# Substitutions in a minibinder against thymidine kinase

The target is thymidine kinase from Alphaproteobacteria.

Target sequence: MTARLEVIVGPMFSGKTERLISKLHRAQYARKRVRIIKPAHDTRTQGYIASRAVNSDGSTEITDQLSAVMVRDEEEFWKIVGLNKFDVLAVDEAQFFPLDTPMRDSLGWFGRAIRELLRQRCDTQLRIIIAGLDMDFAEEPFGPIPGLLAIADSVEKLTGVCMVCGSDAGYISHRIISDDRQLVVGDAGEYQVRCRSCYEPPRKNV

Starting binder: NKEELEKEVLDIYQELIFLQYILFILFMGEAYNGEDGKYKGMTKEELLAEFEELYEEYKAKSRELEAQ

Co-folded model of the target and the binder:
């Protein structure tokens, strides 16, 4: 019996939050006390996590959601986890917690706090479930996610559906650069999930 | 000096995180209310271009810092 860390990663539109919410609903049905957090920013957003479906016109709509507490820094993190008892700690969008020393640090304050919480609660059945993007919009490792993968007890790596060929092997968030393709006027600079064979890297052949 | 360069690198990094957050919520179909006037009114394409320029600056400053 020990505290454990589960990590869910994948590109945008791979269903990470849907998968997270599914696990949390099962925990709530089992009468577990669930605490949900996500990184805070200065922009106004609602304190929730949400799964979304893409409509035929490309718009999205919320299909499920759960209330979440927004966490700005380590002090707020420890207040939230210290004030109330919980059996499950869920964290969505963990890639947005910043690293303290980005050139030398793969955990940041958040990753170190998770590691410490696992140690503090080692004699419990605490379950920590973290979801996030593994790569940033420059296709580099994103925030504390790589460090969290290294300490995780389980990892679920999700894929999206490739928007070009329909393959289940969509691992890459690909930027569509419509102004570079004179034949496709209607393509906006949208991100799409693509598999490696449909991925078109940026033009950098020099 | 090195301490000033370290601060510049950290400031750029934190701006990159904020800009990536804005892009993320816009790509998820949410509105960005523009409370930071710097990016107010920018399209997804303009924001992504800003991100790419800032990321190149981040990499250049990071290499400069490592050289010291």
């Amino acid at each position: 019996m020990t505290a454990r860390l589960e990590v869910i990663v994948g590109p945008m539109f791979s269903g990470k939050t849907e998968r997270l919410i599914s696990k949390l609903h099962r925990a709530q049905y089992a009468r577990k006390r669930v605490r949900i957090i996500k990184p805070a920013h200065d922009t106004r957003t609602q304190g929730y996590i949400a799964s979304r479906a893409v409509n035929s016109d490309g718009s999205t709509e919320i299909t499920d959601q759960l209330s979440a507490v927004m966490v700005r820094d380590e002090e707020e993190f420890w207040k939230i986890v210290g004030l109330n008892k919980f059996d499950v700690l869920a964290v969505d969008e963990a890639q947005f917690f910043p690293l303290d020393t980005p050139m030398r640090d793969s955990l940041g304050w958040f990753g170190r706090a998770i590691r410490e919480l696992l140690r503090q609660r080692c004699d419990t059945q605490l379950r920590i479930i973290i979801a996030g993007l593994d790569m940033d919009f420059a296709e580099e490792p994103f925030g504390p996610i790589p460090g969290l993968l290294a300490i995780a007890d389980s990892v679920e790596k999700l894929t999206g559906v490739c928007m070009v060929c329909g393959s289940d092997a969509g691992y890459i968030s690909h930027r569509i650069i419509s102004d570079d393709r004179q034949l496709v006027v209607g393509d906006a600079g949208e991100y799409q999930v693509r598999c490696r064979s449909c991925y078109e890297p940026p033009r950098k052949n020099v | 000096n090195k301490e000033e360069l370290e601060k510049e690198v950290l400031d750029i990094y934190q701006e990159l995180i904020f800009l990536q957050y804005i892009l993320f919520i816009l790509f998820m179909g949410e509105a960005y209310n523009g409370e930071d006037g710097k990016y107010k009114g920018m399209t997804k394409e303009e924001l992504l271009a800003e991100f790419e320029e800032l990321y190149e600056e981040y990499k250049a400053k990071s290499r400069e810092l490592e050289a010291q």

All structures and binding effects described here are computed rather than measured, and they may be mistaken.

## The two helices

The first step combines F24Y, E45K, Y55K and K59R, and the set is computed to be favorable. On helix 1, Tyr24 keeps the old phenylalanine's packing against the target's Met12, Glu93, Phe96 and Leu133, and also reaches Phe137. On helix 2, Lys55 still lies against the target's Ala138 and forms salt bridges with Asp136 and Glu140, which tyrosine could not. Arg59 pairs with Glu140 too, where lysine had no steady partner, while position 45 only grazes the target before and after.

Positive charge facing this acidic patch is a plausible source of the gain, though no substitution can be credited separately. This variant becomes the reference, the design on which further substitutions are made and against which they are judged.

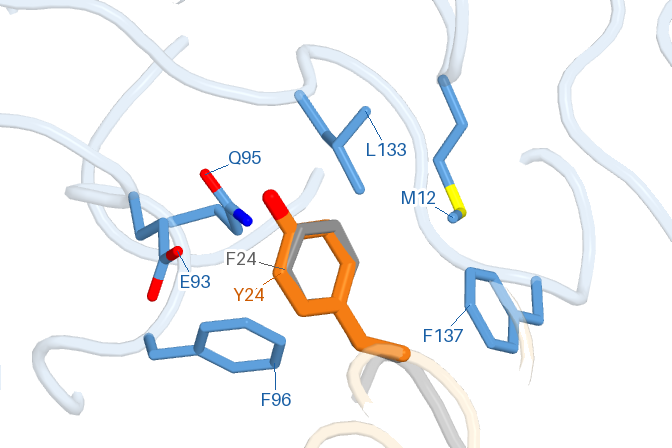
F24Y beside the target's Met12, Glu93, Phe96, Leu133 and Phe137, with the old side chain in gray, the new one in orange and target residues in blue. In every panel, a dashed line is a polar contact in that particular model; a bond that most other predictions lack is treated as absent in the text.

## Along helix 1

Y21F ranks far worse than the reference. Either ring packs against the target's His41 and Phe96, so the contacts do not explain a drop this large. The missing hydroxyl did form a hydrogen bond to the target's Thr45 in the starting design, which hints at a polar role, but that bond is not evident in the reference. Tyr21 stays.

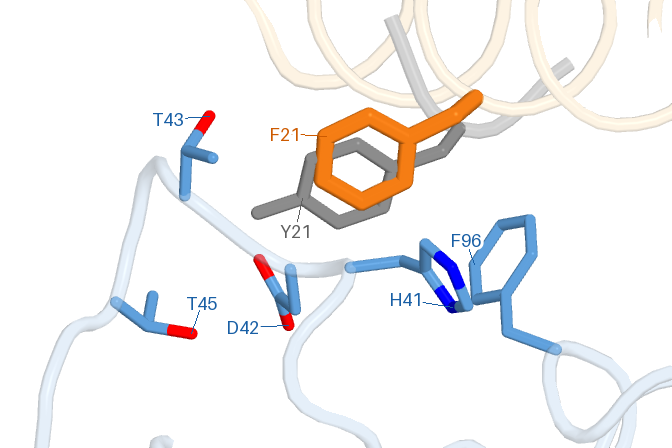
Y21F near the target's His41, Thr43, Thr45 and Phe96.

F27M is predicted to be tolerated, ranking about level with the reference. Methionine preserves the phenylalanine's packing on the target's Met12, Phe137 and Tyr191 and gives up its contact with Glu190. A flexible hydrophobic chain can apparently stand in for the ring here. With no clear gain, Phe27 is retained.

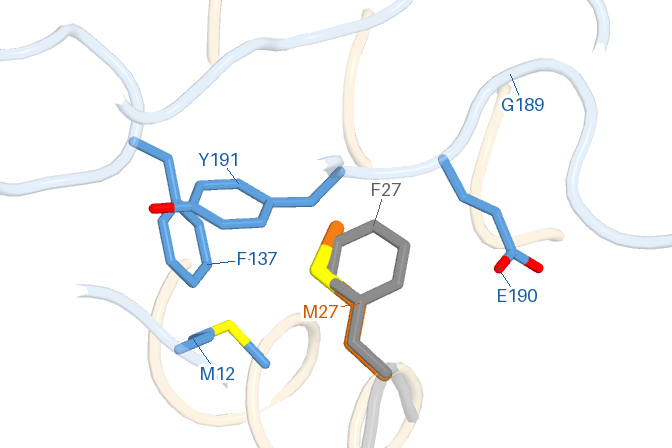
F27M among the target's Met12, Phe137, Glu190 and Tyr191.

The next step, Y13M, is computed to be strongly unfavorable. The binder's Tyr13 rests on a target loop at Pro98, Leu99 and Pro102, and forms a hydrogen bond to the Leu99 backbone. Methionine still touches Leu99 and Pro102, but loses Pro98 and the hydrogen bond. Farther along the helix, the binder's Gln20 also loses its bond to the backbone of the target's Phe137. Aromatic rings pack well on prolines, so tyrosine probably suits this loop in both shape and polarity, and it is kept.

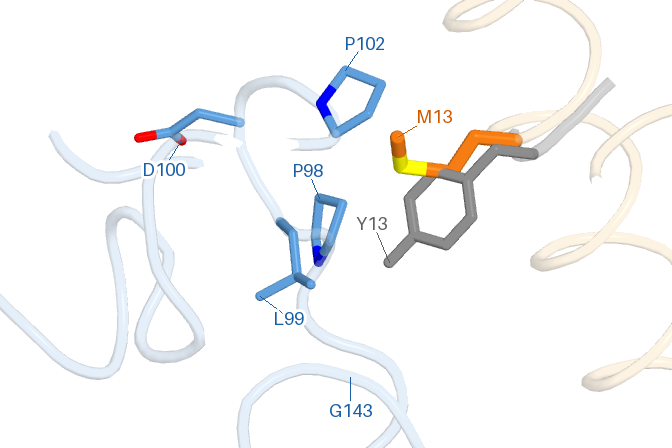
Y13M at the target loop carrying Pro98, Leu99 and Pro102.

With M28E, the design ranks far worse. Met28, at the end of helix 1, packs on the target's Met12 and Phe13 while its backbone forms a hydrogen bond to Thr60. The glutamate variant cannot be placed on the target with confidence, so its contacts are unknown. A likely cause is the cost of pressing a carboxylate against hydrophobic side chains. The reference is unchanged.

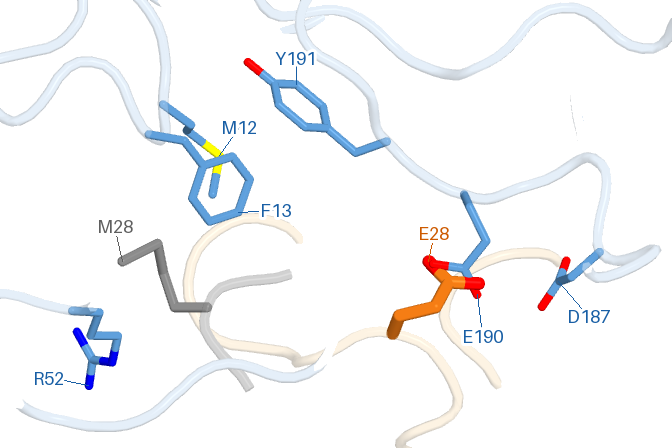
M28E, with the variant laid onto the earlier design's pose, near the target's Met12, Phe13, Arg52 and Glu190.

## The end of helix 2 and the connecting loop

L65K is predicted to be severely damaging. Near the end of helix 2, Leu65 lies against the target's Met103, whereas lysine finds no lasting contact. The binder shifts, and its Leu10, Ile17 and Gln20 lose interactions with the target's Pro102, Pro98 and Phe137 backbone, respectively. This suggests that a small hydrophobic contact at the edge helps position the whole binder. Leu65 remains.

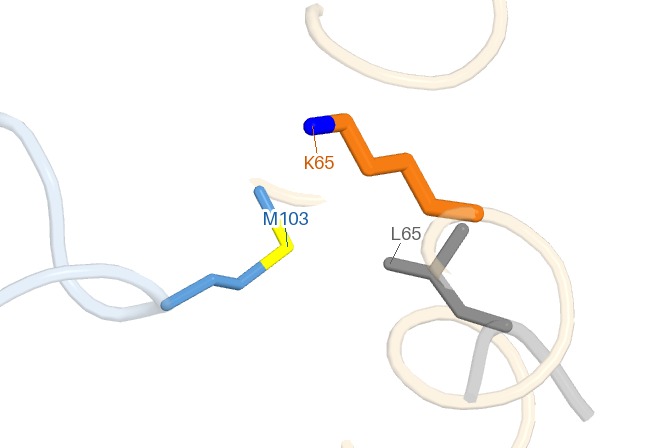
L65K next to the target's Met103.

Y32R leaves the ranking essentially where it was. Position 32 is in the binder's loop between the helices, and neither the reference's tyrosine nor the arginine engages the target steadily, which probably explains the indifference. The substitution is not carried forward.

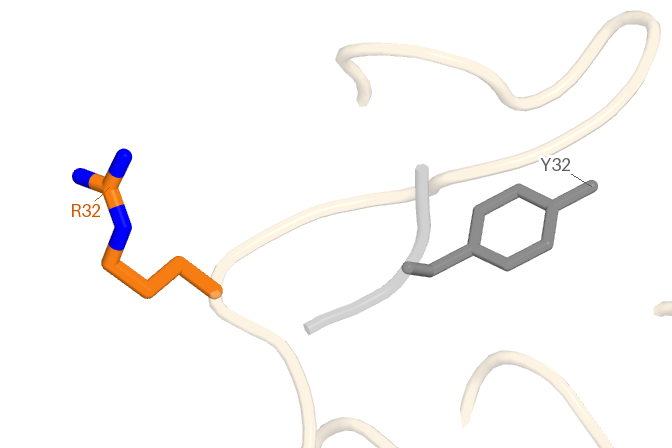
Y32R, with the old binder laid onto the new pose and no target residue close enough to be drawn.

## Around the target's Phe137

Q20N, M28G, E56A and R59K enter together, and the combination is computed to be highly unfavorable. No reliable placement emerges, so only the old contacts can guide an explanation. Gln20 packs on the target's Asp136 and Phe142 and bonds to the Phe137 backbone, and asparagine has a shorter reach. Glycine removes the side chain that covered the target's Met12 and Phe13, and it tends to weaken helices. Arg59 was paired with the target's Glu140, while Glu56 had no regular partner. The blame cannot be divided, and the whole set is dropped.

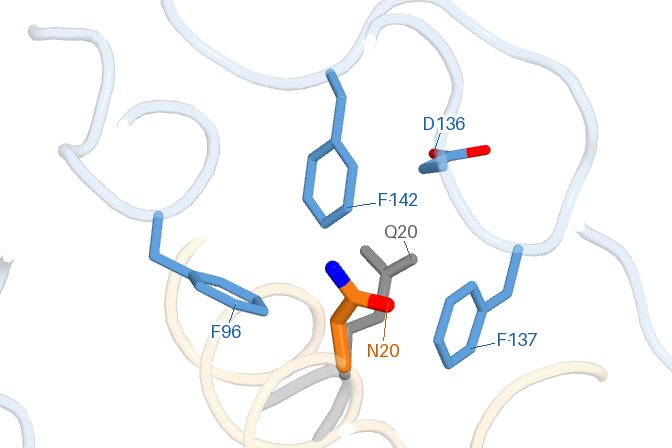
Q20N, with the variant laid onto the earlier design's pose, beside the target's Phe96, Asp136, Phe137 and Phe142.

L48F is predicted to be advantageous. On helix 2, leucine touched the target's Arg175 and Gly189, while phenylalanine settles against Ile176, a strand residue that the binder's Phe27 now contacts as well. The larger ring appears to build a hydrophobic cluster worth more than what is lost: the salt bridge from the binder's Glu52 to Arg175, and the Phe27 contact with the target's Glu190.

The binder's Tyr24 also gains a hydrogen bond to the target's Glu93. That bond appeared with the neutral F27M and Y32R too, so it is unlikely to explain the gain by itself. The Phe48 variant becomes the reference.

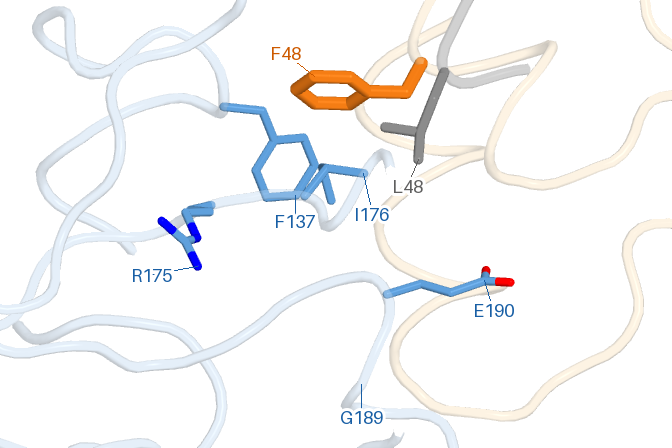
L48F near the target's Phe137, Arg175, Ile176 and Gly189.

F27D ranks far below this new reference. Aspartate still touches the target's Met12 and Tyr191 but reaches neither Phe137 nor Ile176, and the binder's Gln20 loses packing on Asp136 and Phe137. A new backbone hydrogen bond from the binder's Met28 to the target's Arg52 does not compensate. Since methionine was tolerated earlier, position 27 seems to need hydrophobic bulk, which a short, charged side chain cannot supply. Phe27 stays.

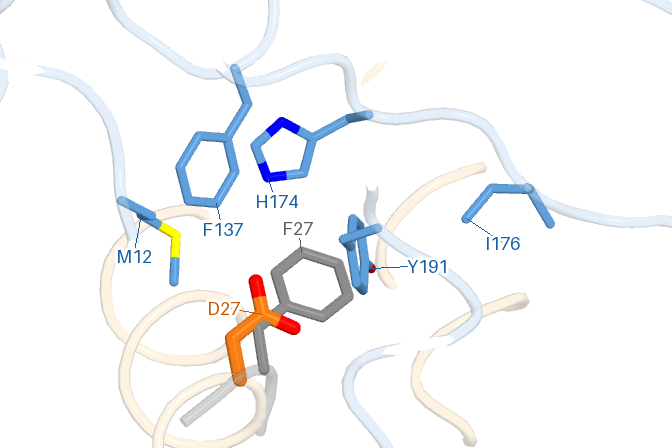
F27D facing the target's Met12, Phe137, Ile176 and Tyr191.

A step combining Q20H, M28Q, K44H and F51L is predicted to be very damaging, and it leaves the binder's position on the target uncertain. Histidine replaces the glutamine that bonded to the target's Phe137 backbone, and a polar amide replaces the methionine lying on the target's Met12 and Arg52. Lys44 formed salt bridges with the target's Asp187 and Glu190, which a mostly neutral histidine would struggle to maintain. Leucine offers less surface than Phe51 to the target's Phe137 and Ala138. Any of these could contribute, and none is adopted.

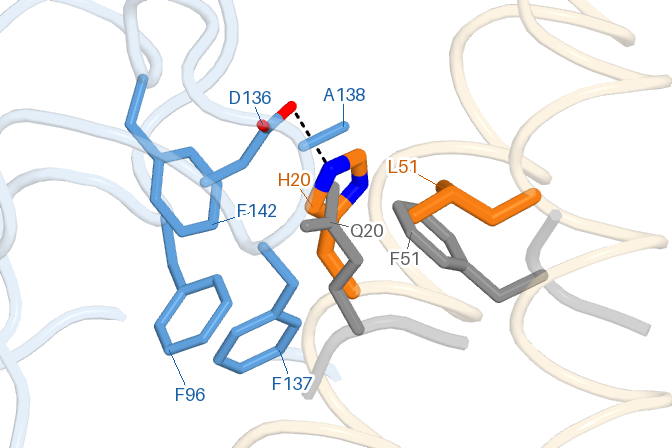
Q20H and F51L around the target's Asp136, Phe137, Ala138 and Phe142.

## The target's Phe96 to Met103 stretch and Asp136 to Phe142 loop

Y13I ranks far worse. The variant yields no trustworthy model of the complex. Isoleucine has neither the flat ring that lay on the target's Pro98 and Pro102 nor the hydroxyl available to bond with the Leu99 backbone. Together with Y13M, this implies that hydrophobicity alone is not enough at position 13, and tyrosine is retained.

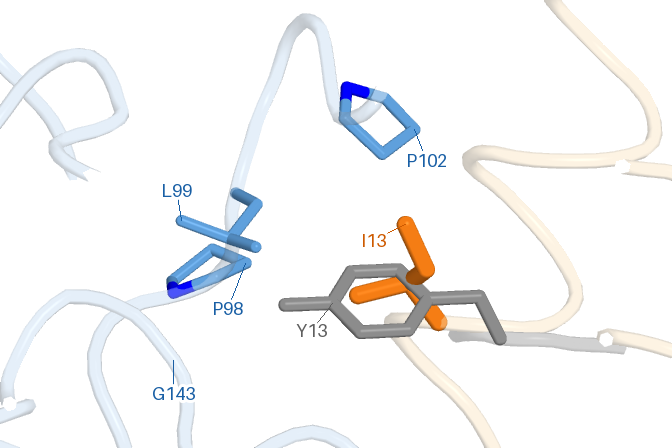
Y13I beside the target's Pro98, Leu99 and Pro102.

Taken together, Q20N, F51L, R59K and S62K are computed to be strongly unfavorable. Much of the local pattern survives: Asn20 keeps glutamine's contacts and adds a hydrogen bond to the target's Asp136, Leu51 still packs on Phe137 and Ala138, and Lys59 still pairs with Glu140. Lys62, however, only brushes the target's Met103, against which serine sat closely.

Elsewhere, the binder's Phe27 and Phe48 both leave the target's Ile176, and Lys55 loses its salt bridge to Asp136, although the binder's Glu52 regains Arg175. These losses may account for the result, but they cannot be traced to one substitution. The reference stands.

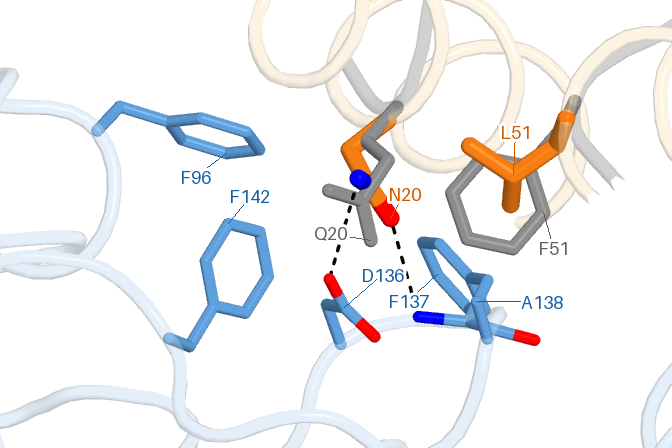
Q20N and F51L near the target's Asp136, Phe137, Ala138 and Phe142.

For I17W, the prediction is a large drop in rank. Isoleucine on helix 1 touches the target's Pro98. Tryptophan keeps that contact, extends to His41 and Phe96, and forms a hydrogen bond to the Phe96 backbone. Yet the binder's Ser62 and Glu66 lose the target's Met103, now touched by the binder's Val9, and Phe27 loses Ile176. The bulky ring may improve its own surroundings at the expense of the overall fit. Ile17 is kept.

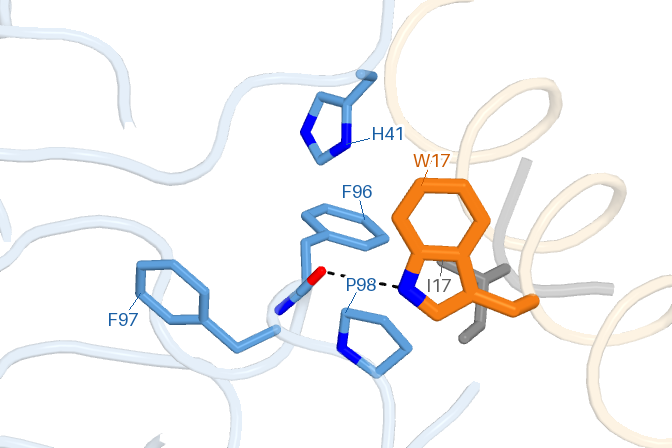
I17W against the target's His41, Phe96 and Pro98.

The set L16N, Q20N, I25M and K55R is predicted to be heavily damaging. Positions 16 and 25 have no sustained target contact in either form, and Arg55 preserves lysine's salt bridges to the target's Asp136 and Glu140. Asn20 keeps only the target's Phe142, losing the packing on Asp136 and Phe137 and the backbone hydrogen bond. The binder's Ile17, Phe27 and Met28 also slip off the target's Pro98, Ile176 and Arg52, respectively.

Asn20 is a suspect, but it held its contacts in the previous combination and is never tested alone. Asparagine at position 16 could also weaken the helix. The set is discarded.

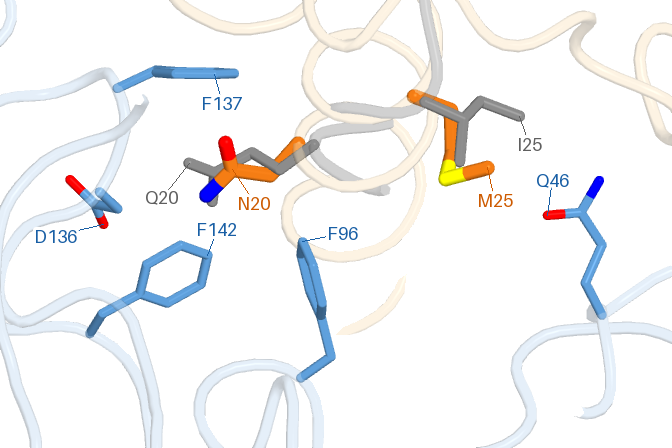
Q20N and I25M with the target's Gln46, Phe96, Asp136, Phe137 and Phe142.

## The resulting design

The best design carries F24Y, E45K, L48F, Y55K and K59R. It ranks far better than the starting binder, and its interface is predicted with confidence.

Final binder: NKEELEKEVLDIYQELIFLQYILYILFMGEAYNGEDGKYKGMTKKELFAEFEELKEEYRAKSRELEAQ

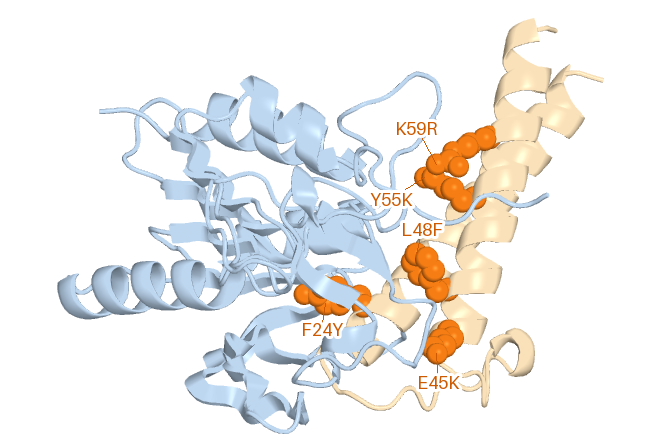
The whole final complex, with the target in pale blue, the binder in pale orange and the side chains that differ from the start as orange spheres.

## What the predictions favor for this target

The predictions favor a hydrophobic center around the target's Met12, Phe96, Phe137 and Ile176, covered by the binder's Leu23, Tyr24, Phe27, Met28, Phe48 and Phe51. Phenylalanine is preferred to leucine at position 48, and methionine served about as well as phenylalanine at 27 when tried before L48F. Tyrosine is favored at 13, against the target's Pro98 to Pro102 loop, and at 21, beside His41 and Phe96. Isoleucine suits position 17, and leucine at 65 suits the target's Met103.

Among the polar positions, the favored design has Gln20 bonding to the target's Phe137 backbone, Lys55 and Arg59 facing Asp136 and Glu140, and Lys44 facing Asp187 and Glu190. Support for these choices comes from modelled contacts and combined substitutions, so their individual importance is less certain.

The predictions argue against acidic residues at binder positions 27 and 28, lysine at 65, and the loss of tyrosine at 13 or 21. They also disfavor tryptophan at 17, where extra local contacts come with a poorer computed fit elsewhere.